Designing a minibinder for a bacterial pentapeptide repeat protein

Target sequence: MLKAGGNTGQRQGRETEAKPVFPPLRPMAAEAVEEEEISCVSGEGLAFAEASFDLSEFATVRLSGCKFKNCSFYRTSLVKVLIENCSFAGCRFEGGYWQNVFAEESKFTGCDFNETVFKDTVFRRCLLQYANLNGSVLRQVILDETRLTDSELSECKVQGLQLRAADLTGTNCFKTYFSGTDLTDTEIGGITLSKDFAELRGALITPYQAGGLVKLLGIKVQS

Starting binder sequence: MTKEELKAVLRKSIRDLKIVERPLKSAEAKKLLEGDWETADRIARIGEPIQAVIDRMYKFLAEL

The site lay mostly across the strands of the target, a bacterial pentapeptide repeat protein. It ran from acidic E37 and E57, past Y97, V117 and V137, to basic K119, R139 and K157, with a proline-rich loop nearby. The 64-residue binder met it with two helices. All structures and outcomes here were computed, and none was measured. Substitutions always refer to the binder.

1. The first variant was E34A, in helix 1, where the glutamate only grazed target K157. Predicted binding was essentially unchanged, and the starting design stayed. Alanine grazed K157 too, and despite some new packing elsewhere, the result suggested that this side chain contributed little.

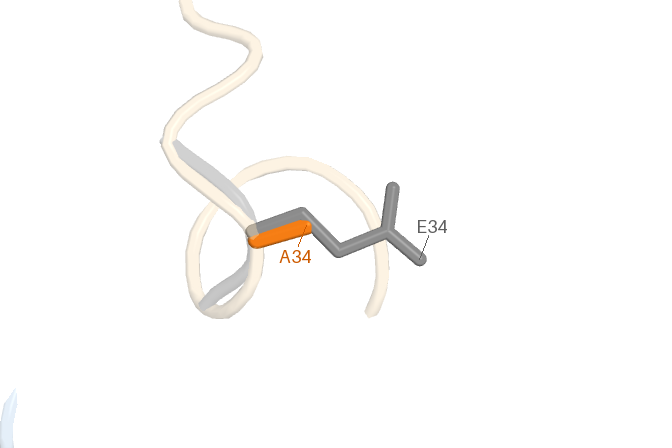
E34A is shown with the old side chain gray and the new one orange; target residues are blue in the close-ups, though none is near enough to be drawn here. Only one of the repeated predictions is pictured each time, with dashes for its possible hydrogen bonds; the description keeps to bonds found in a majority of the models.

2. E28L replaced a helix 1 glutamate that packed against target Y97 and K119, hydrogen-bonding to the tyrosine and forming a salt bridge with the lysine. It was predicted to impair binding severely and was dropped. No reliable bound arrangement emerged, probably because leucine could supply neither polar interaction.

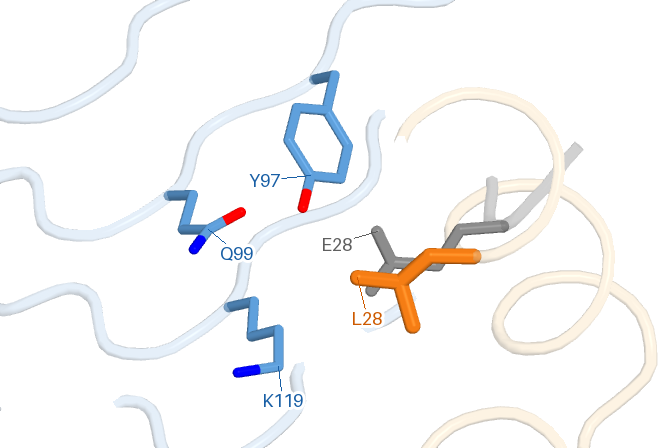
E28L is shown with target Y97, Q99 and K119.

3. In A29V, the original helix 1 alanine lightly touched target Y97 and V117. The substitution was predicted to impair binding and was set aside. Valine packed against Y97, but binder E28 lost its hydrogen bond and packing with that ring. The branched side chain may have crowded a close approach.

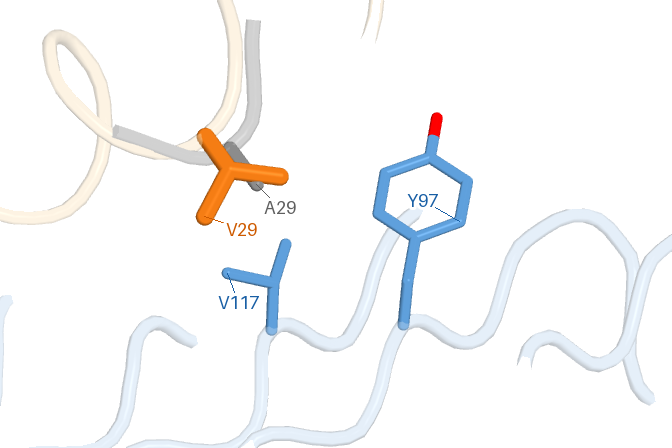
A29V is shown with target Y97 and V117.

4. K18Y/E28W/L33M/G35E changed helix 1 and the following loop. Binder K18 had formed a salt bridge with target E37, and E28 had held Y97 and K119. L33 had packed against target E115, V117 and V137, with a backbone hydrogen bond to K157, which G35 only brushed. The combination was predicted to impair binding greatly and was discarded. It could not be placed on the target with confidence. Losing E28 was a plausible cause, given variant 2, but no single substitution could be blamed.

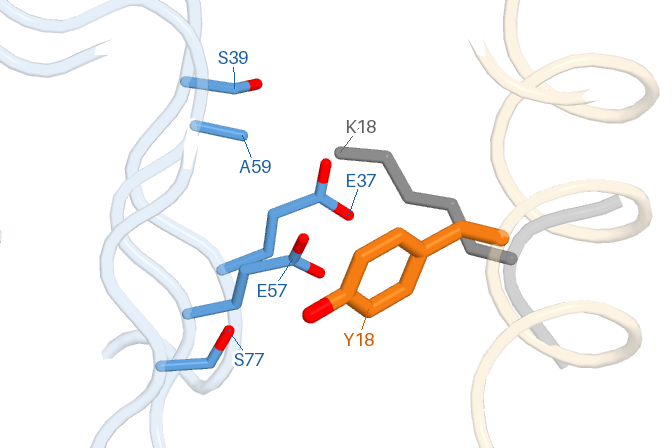
K18Y is shown near target E37, S39, E57, A59 and S77, with the variant laid onto the earlier design's pose.

5. K25R exchanged a helix 1 lysine that formed a salt bridge with target E57. This was predicted to improve binding, and it became the best design so far. Arginine kept the bridge, hydrogen-bonded to target S77 and packed against Y97, while binder R22 gained bridges to E37 and E57. A few contacts elsewhere lapsed. The broad, flat guanidinium group probably suited a spot where an acid lay beside an aromatic ring.

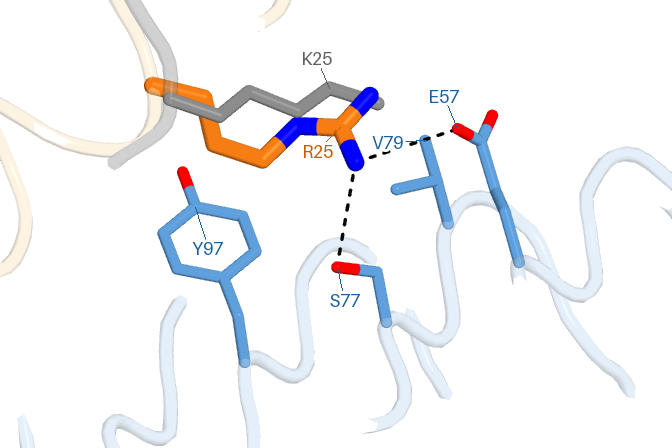
K25R is shown with target E57, S77, V79 and Y97.

6. Next came R15K/E48K/Y58E/K59Y. Binder R15, in helix 1, had no lasting target contact. In helix 2, E48 formed a salt bridge with target K119, Y58 hydrogen-bonded to E37 and packed against S39 and C40, and K59 rested on P23. Together the substitutions were predicted to improve binding, and all were carried forward. K15 and K48 made no persistent contact. E58 packed against target C40 and hydrogen-bonded to T60, while Y59 lay along V21, F22 and P23 and hydrogen-bonded to the V21 backbone. An aromatic ring on this nonpolar loop may have helped, but its contribution was not isolated.

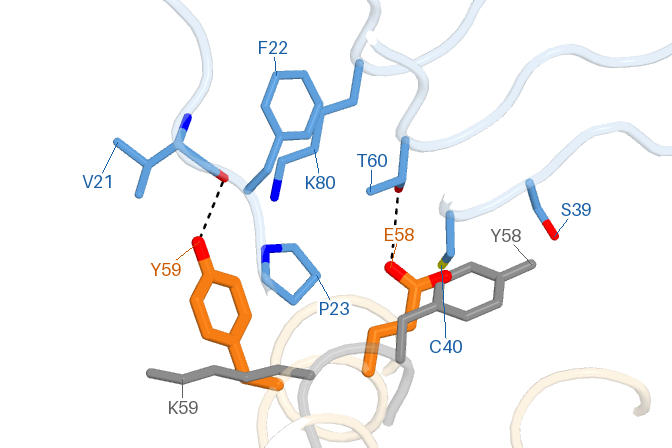
Y58E and K59Y are shown with target V21, F22, P23, S39, C40, T60 and K80.

7. K18D reversed the charge of the lysine that packed against target E37 and formed a salt bridge with it. The model predicted impaired binding, so lysine stayed. The aspartate sat near target E37 and E57, probably trading attraction for repulsion.

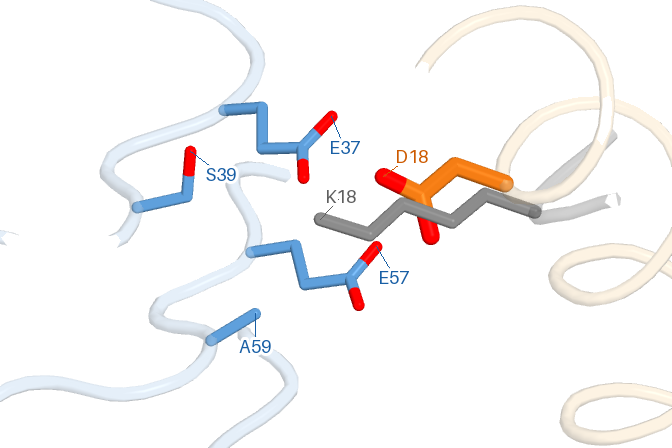
K18D is shown with target E37, S39, E57 and A59.

8. R25K restored lysine where arginine bridged to target E57 and packed against Y97. The reversal was predicted to impair binding, and arginine was retained. Lysine made the same contacts, so these did not explain the difference, but the result agreed with variant 5.

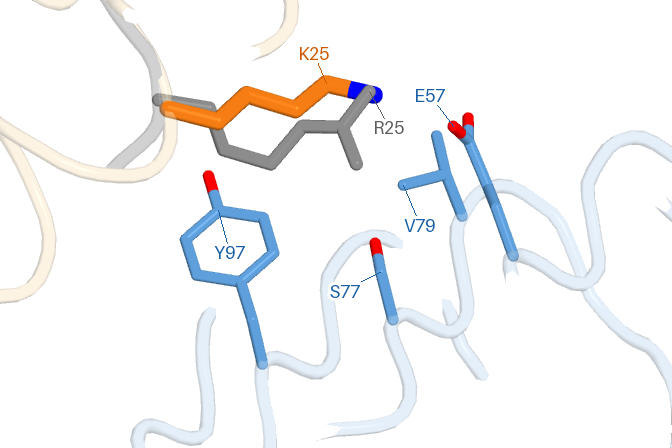
R25K is shown with target E57, S77, V79 and Y97.

9. L33K/E34Y/D41E/A62Y altered both helices. Binder L33 had packed against target E115, V117 and V137 and made a backbone hydrogen bond to K157, which E34 skimmed. D41 had bridged to target R139, and A62 had rested on P24. Predicted binding was greatly impaired, and the set was rejected. K33 still touched the valines but lost E115 and the backbone bond, while the other new residues kept their predecessors' contacts. Binder E58 also lost its bond to T60, and Y59 its packing on F22. A charge on the valine patch was a plausible culprit, though it was not tested alone.

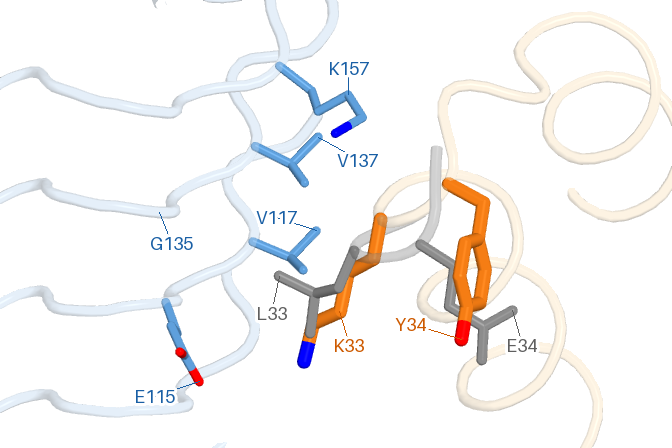
L33K and E34Y are shown with target E115, V117, G135, V137 and K157.

10. A44D replaced a helix 2 alanine at the fringe of target K119. It was predicted to impair binding and was not kept, although the aspartate formed a salt bridge with K119. Binder E28 already paired with that lysine, so another acid may not have repaid the cost of shedding its water.

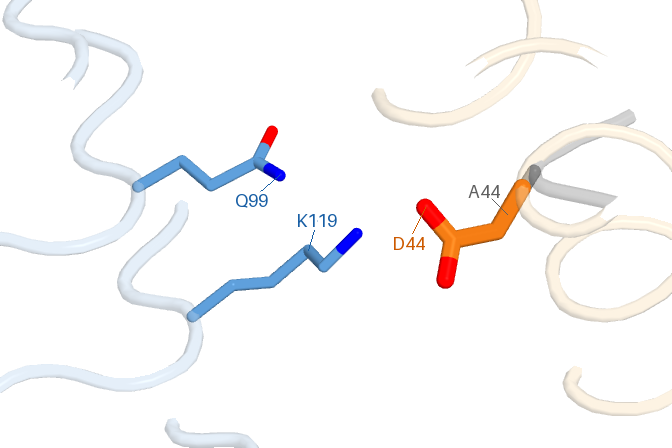
A44D is shown with target Q99 and K119.

11. In L32E, the outgoing helix 1 leucine packed against target K119 and V137. The prediction was for impaired binding, and leucine remained. Glutamate touched V117, K119 and V137 and bridged to K119 and R139, but binder E28 lost its packing on K119, and L33 its packing on V137. Burying a charge beside the valines probably cost more than the bridges returned.

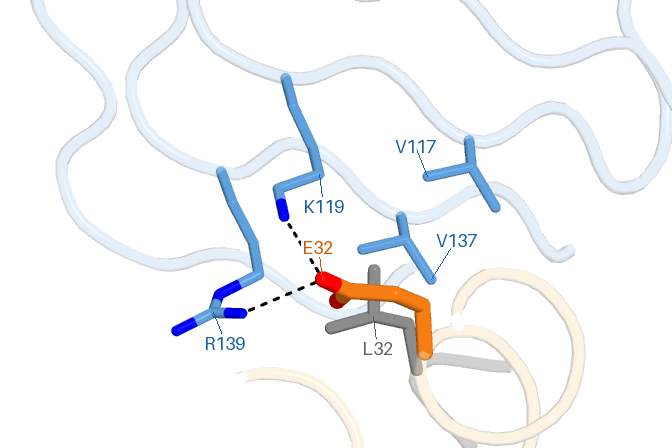
L32E is shown with target V117, K119, V137 and R139.

12. G47F placed a ring at a helix 2 glycine that had no regular target contact. The substitution was predicted to improve binding and joined the best design so far. Phenylalanine only brushed target Y97, Q99 and K119, but binder Q51 gained a hydrogen bond to Q99 and R25 packed against V79, although K48 came near the like-charged K119. Replacing a flexible glycine may have steadied the helix, or the ring may have filled a gap.

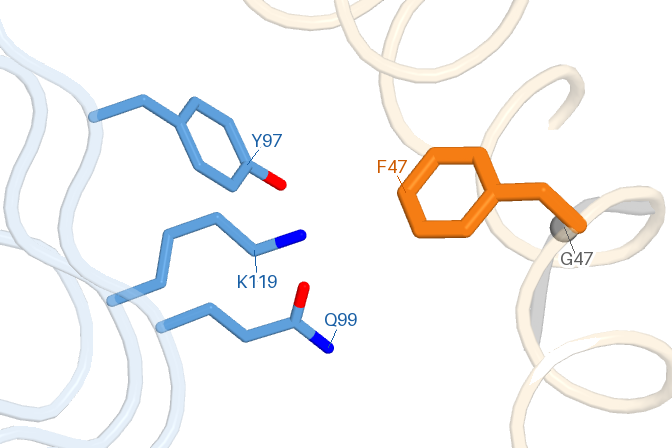
G47F is shown with target Y97, Q99 and K119.

13. A29I enlarged the alanine that by then packed against target Y97. Binding was predicted to be impaired, so alanine stayed. Isoleucine also met Y97, and binder K48 gained a salt bridge with D120, but R25 lost contact with V79, and L33 with V137. As with valine, the branched bulk seemed to disturb neighboring contacts.

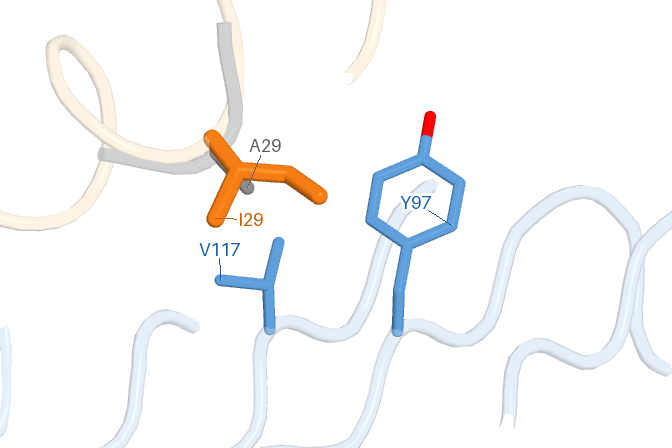
A29I is shown with target Y97 and V117.

14. K18Y, now on its own, replaced the lysine paired with target E37. It was predicted to impair binding sharply and was dropped. Tyrosine packed against target A59 and lost the E37 contacts. Both replacements at this position removed the salt bridge, a likely shared cause, though the contacts did not explain why tyrosine fared worse than aspartate.

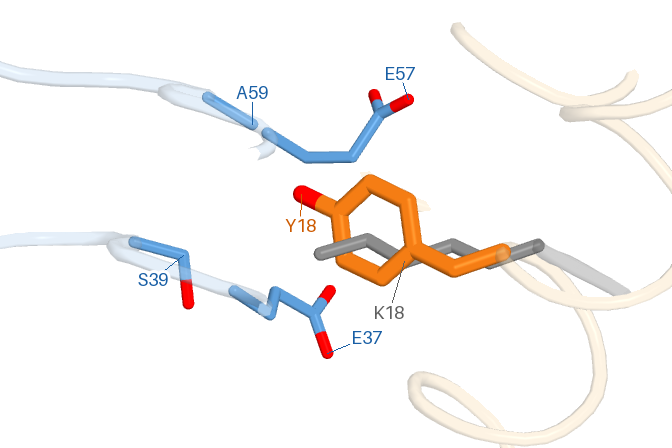
K18Y is shown with target E37, S39, E57 and A59.

15. F47Y added a hydroxyl to the ring that lightly touched target Y97, Q99 and K119. Predicted binding stayed about the same, and phenylalanine was kept. Tyrosine hydrogen-bonded to Y97 and K119, perhaps merely replacing bonds those groups had made with water.

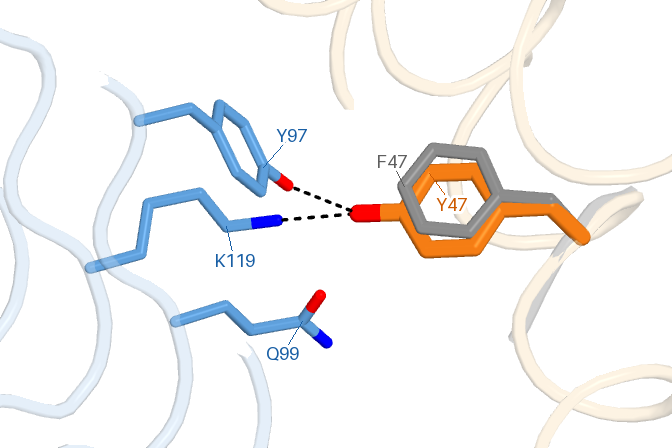
F47Y is shown with target Y97, Q99 and K119.

The best design overall was variant 12, which carried R15K/K25R/G47F/E48K/Y58E/K59Y. It had a confidently modelled interface and was predicted to bind far better than the starting design.

Final binder sequence: MTKEELKAVLRKSIKDLKIVERPLRSAEAKKLLEGDWETADRIARIFKPIQAVIDRMEYFLAEL

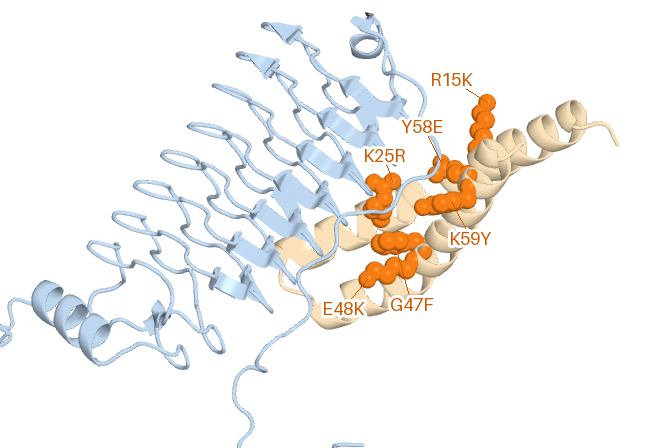
The final complex is shown with the target pale blue, the binder pale orange and the side chains that differ from the start as orange spheres.

The predictions favored positive side chains facing target E37 and E57: lysine at binder position 18 and arginine at 25, supported by R22. At the center they favored glutamate at 28 for target Y97 and K119, a small alanine at 29, and leucine at 32. Binder L33 and W37 completed the nonpolar cover around target V137, and D41 paired with R139, though these were never varied alone. Position 47 did better with either aromatic ring than with glycine. E58 and Y59, the latter on the proline-rich loop, were favored only as part of a group.

The predictions argued against removing the charge at 18 or 28, adding branched bulk at 29, and placing acids at 32 or 44. New salt bridges and hydrogen bonds did not by themselves improve predicted binding, so their surroundings appeared to matter as much as the pairing.